# Antibody Fv variants against a RidA family protein

The target was a RidA family protein from Chloroflexota, and the sequence used may represent a single domain of it. The site considered here was a mostly helical surface with an adjoining loop.

Target sequence: MVRGAAGSRKRQTLPRGGEGDGDALINVAGQVPLDPNGNLVGENDITKQTQFVFEQISTILKAAGGSLSDVVKANIYVTDMSQYAKVAEVRNRYFAVNPPGTTFVEVSKLVKEGFMVEIEVQAAVQL

Starting antibody Fv, heavy and light variable domains: VH: QVQLVQSGAEVKKPGASVKVSCKAFGYTSTHYDMHWVRQAPGQGLEWVGWIFQVDDIINYAQKFQGRVTMTRDTSISTAYMELSRLRSDDTAVYYCARHDFLEPEKEIWGQGTMVTVSS VL: DIQMTQSPSSVSASVGDRVTIACRASESIDFTVNWYQQRPGKAPQLLIYANSSLGSGVPSRFSGSGSGTDFTLTINSLQPEDFATYYCQQNGYGTATFGGGTKLEIK

Here is the predicted structure of the unmutated complex.
């Protein structure tokens, strides 16, 4: 399992009232701006880091039969809140369809030097 | 430099449709969106809608939902906005504008296209 | 769609003055607010994006600020070329909405 590229998840079915139907709940582990070779993408460039992270999330969701429009909750962690607006510009383009609820917080550090952003999402994909 | 050139002025009768084109020159990025904004004579700006290059996402302002169609032909770098069932209060200058979310400090506007709807 | 209510609708000021223009969102929003300048007969030009970031080539006498529902554009040391109409725009959450505009007249 490659933590930086894709999160580990289990399929869950959400109830839809009394009909027995449900969406699959997909939890995407926090994505960080590392390429498959372990190199930082977008050094000192939170916009590029954010774009890369959203592309990773999109890829993971597409492999599970969903898309970014199926995201219902996003948690966005930054190391410098003064750069919130740059992250929001990218987010608003990737979440242009059915924007999810978003939590946006500043943290003192992310796991590796140079990481400026980490994003985790929860999606509800209809089977 | 990126430049947006729009089609010429149009005069239409109520009930007709109009299709405005916006051609881009001088490409410097593949990550952009194109949005359309109108301005009735003597009035403020009104956002009509938005088409993304990435994933072909299209969003319209609620007011225009069901009457507007935005498309593009990437082979000729041209975006289109079509507005149907025209009314006299659709008389306005229609602008296209390009925004590149990777270079958000730069935003390029077309020269505007006057659409006049008169009976 | 999120509504943006802009005030005042017009303002007169002298060269060198500080001018503040307000924009209120119909609900609490993030910082994805742009400000535009439009001179008569011309297309709008981006001044401020993402609440407080200067557009390309925009003089530093322009600044944006605000949070929640309340956002402002400030022009410090007003210059003769600043005569124009100013618009706020909310552009997050999948759609965009302009404020009604503020005409700035220099006296």
């Amino acid at each position: 399992m490659v933590r930086g590229a894709a999160g580990s998840r289990k399929r869950q079915t959400l109830p839809r009232g009394g009909e027995g139907d449900g969406d699959a709940l997909i939890n995407v582990a926090g994505q960080v701006p590392l390429d498959p070779n372990g190199n930082l993408v977008g050094e000192n460039d939170i916009t590029k880091q954010t774009q890369f992270v959203f592309e990773q999330i999109s890829t993971i969701l597409k492999a599970a039969g969903g898309s970014l429009s199926d995201v219902v909750k996003a948690n966005i962690y930054v190391t410098d809140m003064s750069q919130y607006a740059k992250v929001a510009e990218v987010r608003n383009r990737y979440f242009a369809v059915n924007p999810p609820g978003t939590t946006f917080v500043e943290v003192s550090k992310l796991v590796k030097e140079g990481f400026m952003v980490e994003i985790e999402v929860q999606a509800a994909v209809q089977l | 430099q990126v430049q947006l050139v729009q089609s010429g002025a149009e005069v239409k009768k109520p009930g007709a449709s109009v299709k405005v084109s916006c051609k881009a020159f001088g490409y410097t990025s593949t990550h952009y969106d194109m949005h359309w904004v109108r301005q009735a004579p003597g009035q403020g700006l009104e956002w009509v809608g938005w088409i993304f290059q990435v994933d072909d996402i299209i969003n319209y302002a609620q007011k225009f939902q069901g009457r507007v169609t935005m498309t593009r032909d990437t082979s000729i770098s041209t975006a289109y906005m079509e507005l149907s069932r025209l009314r006299s209060d659709d008389t306005a200058v229609y602008y296209c504008a390009r925004h590149d979310f990777l270079e958000p400090e730069k935003e390029i506007w077309g020269q505007g296209t006057m659409v006049t709807v008169s009976s | 769609d999120i509504q943006m209510t802009q005030s005042p609708s017009s303002v007169s000021a002298s060269v060198g003055d500080r001018v503040t223009i307000a924009c209120r969102a119909s609900e609490s929003i993030d910082f994805t607010v742009n400000w535009y300048q439009q001179r008569p007969g011309k297309a709008p030009q981006l001044l401020i994006y993402a609440n407080s970031s200067l557009g390309s080539g925009v003089p530093s006498r322009f600044s944006g600020s605000g949070s929640g529902t309340d956002f402002t554009l400030t022009i410090n040391s007003l210059q003769p070329e600043d005569f124009a109409t100013y618009y706020c725009q909310q552009n997050g959450y999948g759609t965009a909405t302009f404020g009604g505009g503020t005409k700035l007249e220099i006296k």

Residues are numbered sequentially along each chain shown, not by an antibody scheme. Nothing was measured: all structures and outcomes came from a structure prediction model.

The model could not place the starting Fv on the target with confidence. This Fv served as the first reference, meaning the best design so far, from which each candidate was made and against which it was judged.

## Light T32V

Light T32V, in CDR-L1, increased predicted affinity greatly. With threonine there had been no reliable complex to inspect, whereas light Val32 rested against target Ala85, Ala88 and Glu89 on a helix.

Valine has nearly the shape of threonine, with a methyl group in place of the hydroxyl. The two target alanines offered a small nonpolar patch with no side chain to satisfy a buried hydroxyl, which probably explained the preference. This candidate became the reference.

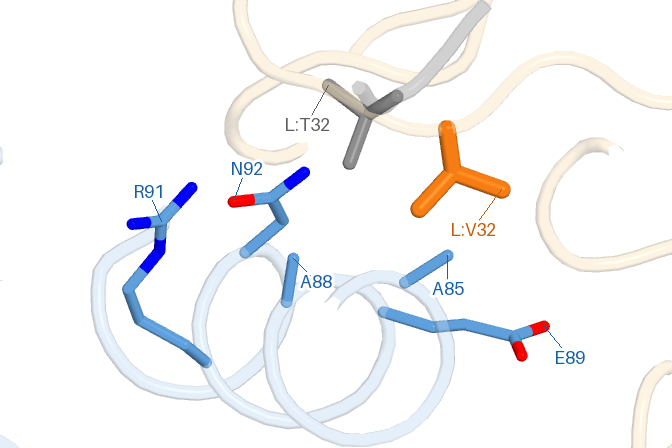
Light T32V, with the old side chain in gray, the new one in orange, and target residues including Ala85, Ala88 and Glu89 in blue. Dashes in these pictures mark polar contacts in a single prediction; the text counts only contacts that most of the models share.

## Light Y93G

With light Y93G, in CDR-L3, the Fv was far less likely to bind, by the model. In the reference, light Tyr93 had formed a hydrogen bond to target Arg91 and lain against that residue, Asn92, Phe95 and Pro99, where the helix ran into the loop. The glycine candidate had no dependable placement.

Glycine removed the whole ring and would also have made CDR-L3 more flexible, and either effect could have contributed. The edit was dropped.

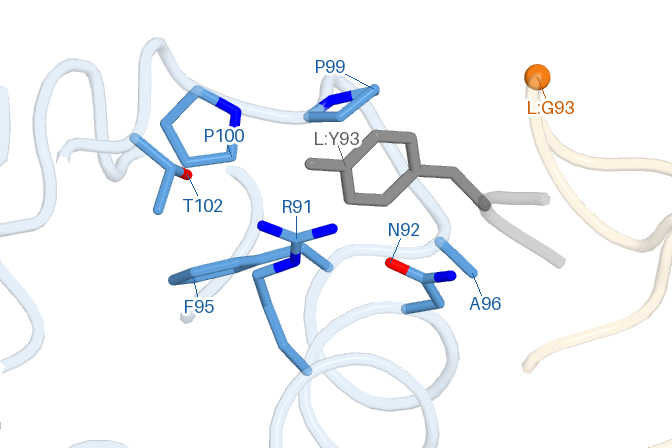
Light Y93G laid onto the reference pose, near target Arg91, Asn92, Phe95 and Pro99.

## Heavy F101H

Heavy F101H, in CDR-H3, gave a poorer predicted binder. Heavy Phe101 had leaned on target Arg93 and Tyr94, while the histidine met target Gln51 and hydrogen-bonded to Tyr94.

Other contacts shifted too. Heavy His99 reached target Arg93, and light Asp30 gained contact with target Arg91 and a backbone hydrogen bond to target Asn92. Meanwhile, heavy Phe52 left target Tyr94, and light Asn91 lost its hydrogen bond to target Arg93. The added polar contacts apparently did not repay the loss of aromatic packing around target Tyr94. The reference kept phenylalanine.

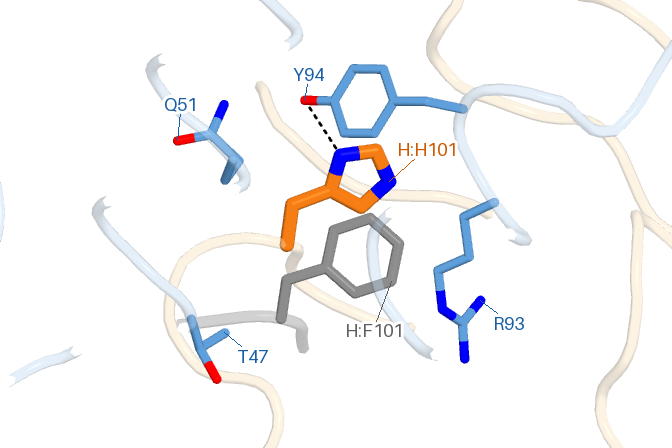
Heavy F101H with target Thr47, Gln51, Arg93 and Tyr94.

## Light Y93F

Predicted affinity was essentially unchanged by light Y93F. The phenylalanine covered the same target residues as the tyrosine had: Arg91, Asn92, Phe95 and Pro99. The hydrogen bond to target Arg91 disappeared, as did the one between light Asn91 and target Arg93.

Read alongside the glycine candidate, this suggested that the ring supplied most of the value of this CDR-L3 position and that the hydroxyl added little. With no gain from the edit, the reference retained tyrosine.

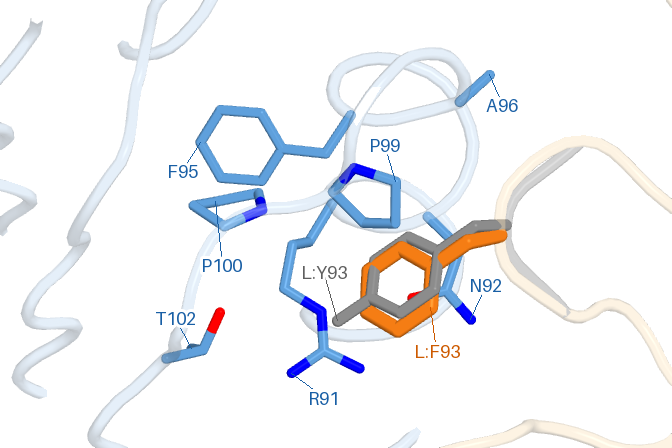
Light Y93F beside target Arg91, Asn92, Phe95 and Pro99.

## Heavy D55L

The CDR-H2 edit heavy D55L was predicted to stabilize the complex. Heavy Asp55 had formed a salt bridge with target Lys62. Leucine gave that up and settled against target Tyr94 instead.

A salt bridge often contributes less than it appears to, because both charges must shed some water to pair. Covering an aromatic ring with a nonpolar side chain was plausibly worth more here. The candidate became the reference, now carrying light T32V + heavy D55L.

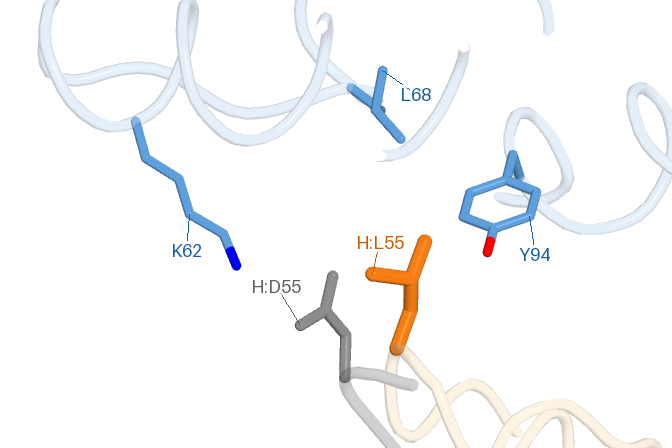
Heavy D55L with target Lys62, Leu68 and Tyr94.

## Light Y93G, repeated

Applied to the updated reference, light Y93G decreased predicted affinity. Light Tyr93 had held a hydrogen bond to target Arg91 and contacted target Asn92, Phe95 and Pro99. Glycine kept no consistent contact with the target.

The penalty was smaller than before, perhaps because heavy Leu55 helped support the complex from elsewhere. The ring was nevertheless favored in both backgrounds, and the edit was not kept.

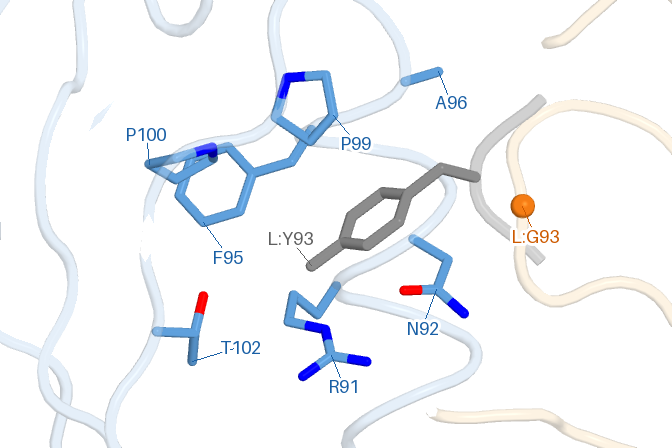
Light Y93G with target residues including Arg91, Asn92, Phe95 and Pro99.

## Light A50W

Light A50W, in CDR-L2, produced a much poorer predicted binder. Light Ala50 had sat against target Ala85 and Lys86. Tryptophan retained both and added contact with target Glu89, including a hydrogen bond. Heavy His99 also reached that glutamate, while light Asn51 lost touch with target Ala85.

These contacts did not account for so large a decline. One possibility was that the bulky indole fitted poorly where the light chain approached the helix closely. Alanine stayed in the reference.

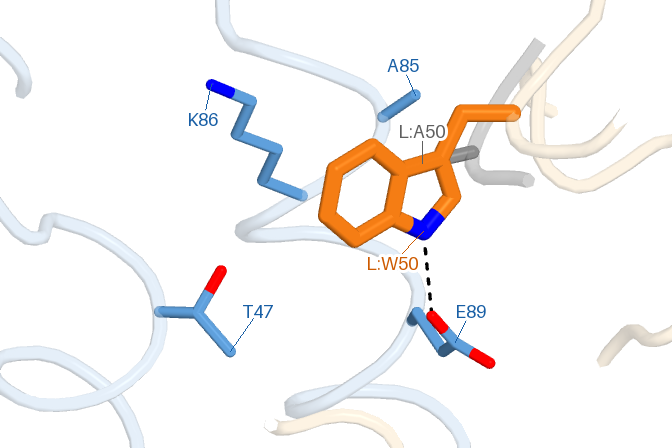
Light A50W near target Thr47, Ala85, Lys86 and Glu89.

## Heavy W50F

Heavy W50F, in CDR-H2, left the Fv about as likely to bind as the reference, by the model. Heavy Trp50 had spanned target Arg93 and Ala96, and the smaller phenylalanine reached only Arg93.

Either ring can lie along an arginine side chain, and that seemed sufficient here. The contact with target Ala96 appeared dispensable on its own. The reference was unchanged.

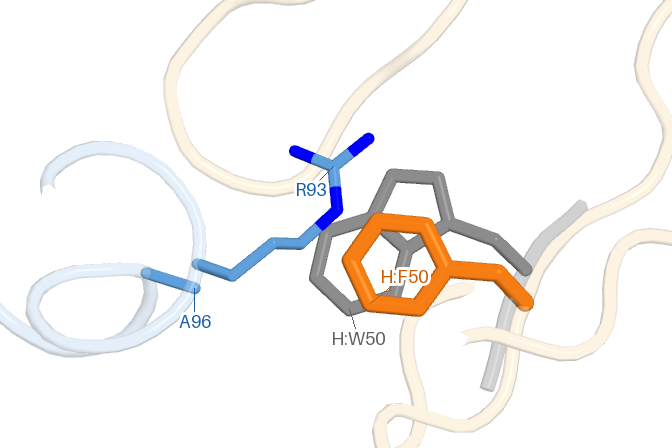
Heavy W50F beside target Arg93 and Ala96.

## Light D30K

Reversing a CDR-L1 charge with light D30K was predicted to destabilize the complex severely. Light Asp30 had formed a salt bridge with target Arg91, and with lysine the model found no trustworthy arrangement of the partners.

The likely cause was that an attraction had been replaced by repulsion between positive side chains. No neutral residue was tried, so the cost of losing the bridge could not be separated from that of adding the opposite charge. Aspartate was retained.

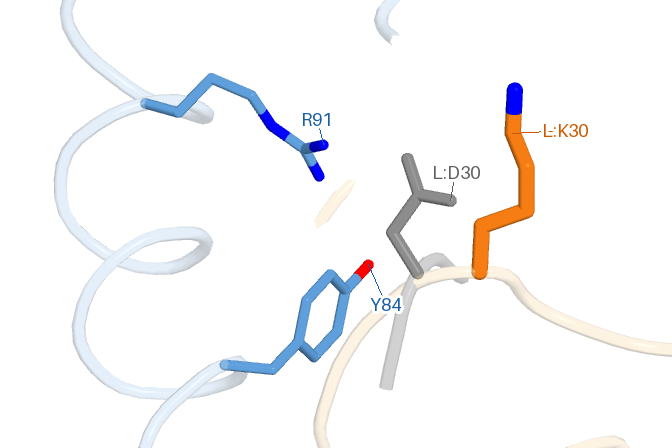
Light D30K superimposed on the reference pose, with target Tyr84 and Arg91.

## Light Y93D

Predicted affinity decreased with light Y93D. The tyrosine's hydrogen bond to target Arg91 was lost, along with its contacts with target Asn92, Phe95 and Pro99. Aspartate only grazed Arg3, Gly4 and Ala5 near the target's N terminus.

Although an acid could in principle have paired with target Arg91, no such pair appeared. A short, charged side chain seemed unable to stand in for the broad ring shared by tyrosine and phenylalanine. The candidate was set aside.

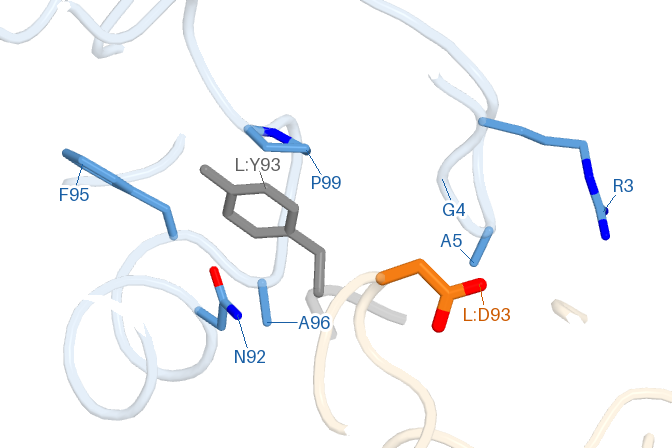
Light Y93D with target Arg3, Gly4, Ala5, Asn92, Phe95 and Pro99.

## Heavy F52M

By the model, heavy F52M in CDR-H2 made the Fv less likely to bind. Heavy Phe52 had contacted both target Arg93 and Tyr94, but methionine kept only Arg93. Heavy Trp50 also lost its contact with target Ala96.

Methionine is nonpolar but flexible and has no flat face, so the result pointed to a need for shape as well as hydrophobicity. As with heavy F101H, the decline came with reduced packing on target Tyr94. The edit was not carried forward.

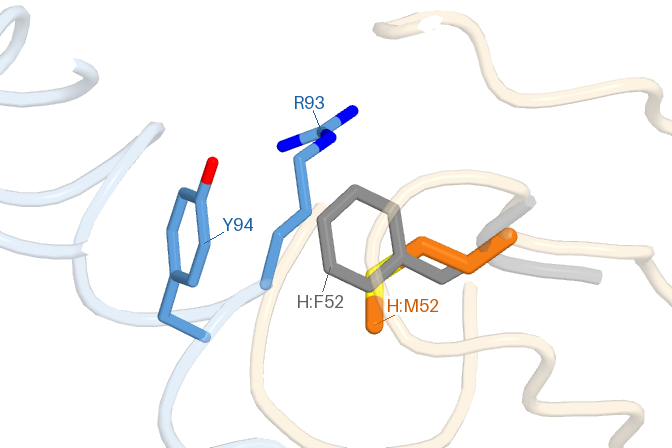
Heavy F52M next to target Arg93 and Tyr94.

## Light V32F

Light V32F caused a large decrease in predicted affinity. In this reference, light Val32 had lain against target Glu89. The phenylalanine candidate could not be positioned reliably.

A ring was probably too large for the space between CDR-L1 and the helix. Since valine had also far outperformed threonine, the position seemed to require a side chain that was both compact and nonpolar. Valine remained.

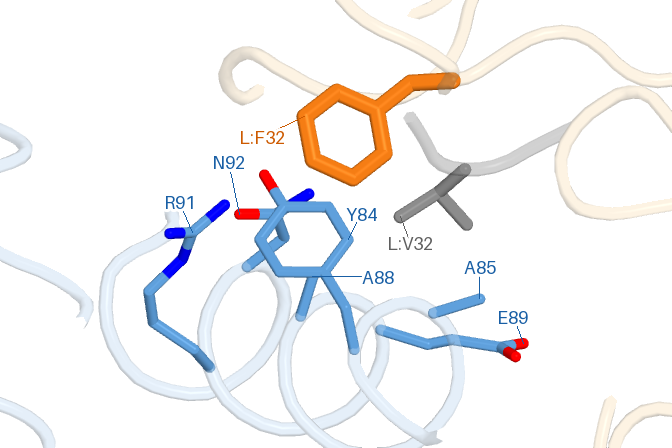
Light V32F with target residues including Ala85, Ala88 and Glu89.

## Heavy L55V

Shortening a CDR-H2 side chain with heavy L55V gave a poorer predicted binder. Valine still touched target Tyr94, as leucine had. However, heavy Phe52 lost contact with that tyrosine, and heavy Trp50 with target Ala96.

Valine branches closer to the backbone and has less reach, so it may have shifted the loop at its neighbors' expense. Nonpolar character alone did not seem to explain the advantage of leucine, which was kept.

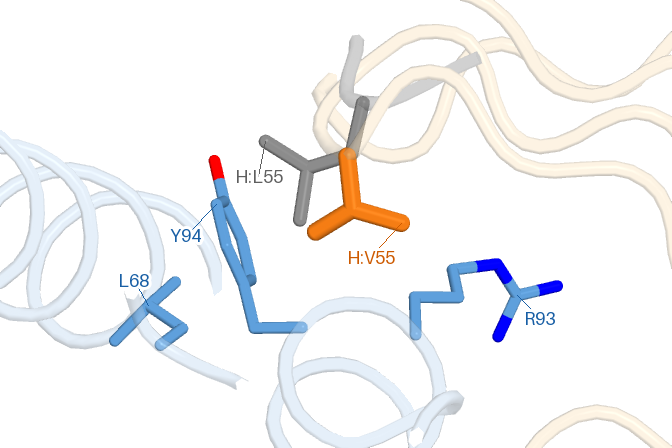
Heavy L55V near target Leu68, Arg93 and Tyr94.

## Heavy F52K

The heavy F52K candidate was far less likely to bind, according to the model. Heavy Phe52 had rested on target Arg93 and Tyr94, whereas lysine yielded no convincing complex.

Like methionine, lysine removed the ring from this CDR-H2 position, but it would also have put a positive charge beside target Arg93. That could explain why its penalty was the larger one. The reference kept phenylalanine.

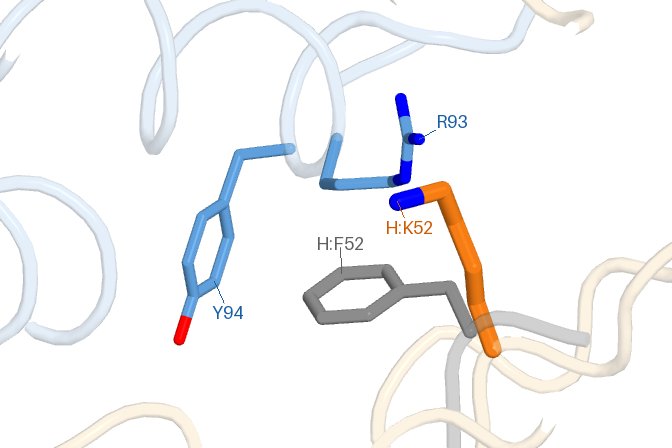
Heavy F52K laid onto the reference pose, beside target Arg93 and Tyr94.

## Light A96Y

Light A96Y, in CDR-L3, increased predicted affinity. Light Ala96 had made no persistent contact with the target, and the tyrosine only brushed target Arg93.

So marginal a contact did not explain the gain. The larger side chain may have supported the neighboring loops or the junction of the heavy and light domains, but this remained conjecture. The candidate became the reference.

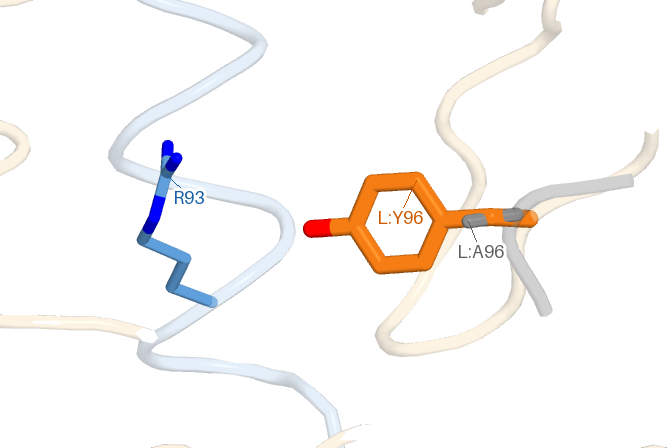
Light A96Y with target Arg93.

## Light T32V + heavy D55L + light A96Y

The best design of the series carried these three edits. It was a far better predicted binder than the starting Fv, and its interface was modelled with confidence.

Final sequence: VH: QVQLVQSGAEVKKPGASVKVSCKAFGYTSTHYDMHWVRQAPGQGLEWVGWIFQVLDIINYAQKFQGRVTMTRDTSISTAYMELSRLRSDDTAVYYCARHDFLEPEKEIWGQGTMVTVSS VL: DIQMTQSPSSVSASVGDRVTIACRASESIDFVVNWYQQRPGKAPQLLIYANSSLGSGVPSRFSGSGSGTDFTLTINSLQPEDFATYYCQQNGYGTYTFGGGTKLEIK

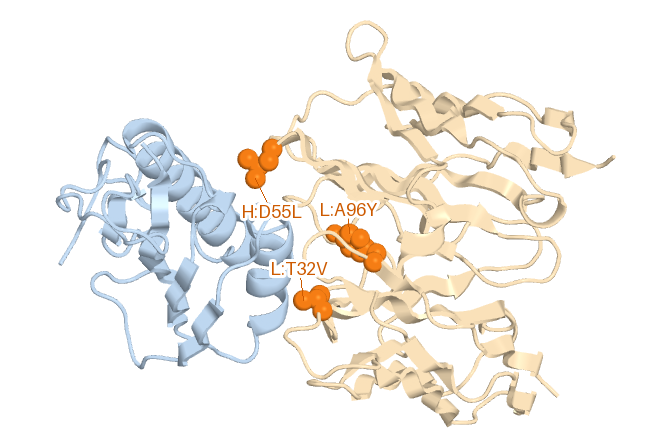
The whole final complex, with the target in pale blue, the Fv in pale orange, and the side chains that differ from the start as orange spheres.

## What the predictions favored for this target

On the heavy side, the predictions favored aromatic and nonpolar side chains around target Arg93 and Tyr94. Heavy Phe52 and Phe101 contacted both residues, and each did better than its tested replacements. Heavy position 55 favored leucine over aspartate or valine, while heavy position 50 accepted tryptophan or phenylalanine. The final model also showed contacts that no edit tested, including a salt bridge from heavy Asp33 to target Arg93. Heavy Val54 met target Tyr94, heavy Ile57 met target Ala96 and Val97, and heavy Leu102 met target Lys48 and Gln51.

On the light side, the model preferred small nonpolar residues against the helix around target Ala85, namely light Val32 and Ala50. It favored acidic light Asp30 opposite target Arg91, and an aromatic ring at light position 93, either tyrosine or phenylalanine, over target Asn92, Phe95 and Pro99. Tyrosine was preferred to alanine at light position 96, for unclear reasons.

The predictions argued against bulky rings at light positions 32 and 50, a hydroxyl at light position 32, and lysine facing target Arg91 or Arg93. They also disfavored removing the ring at light position 93 or thinning the nonpolar cover on target Tyr94. Extra hydrogen bonds did not rescue heavy F101H or light A50W, so matching size, shape and charge appeared to matter more than adding contacts.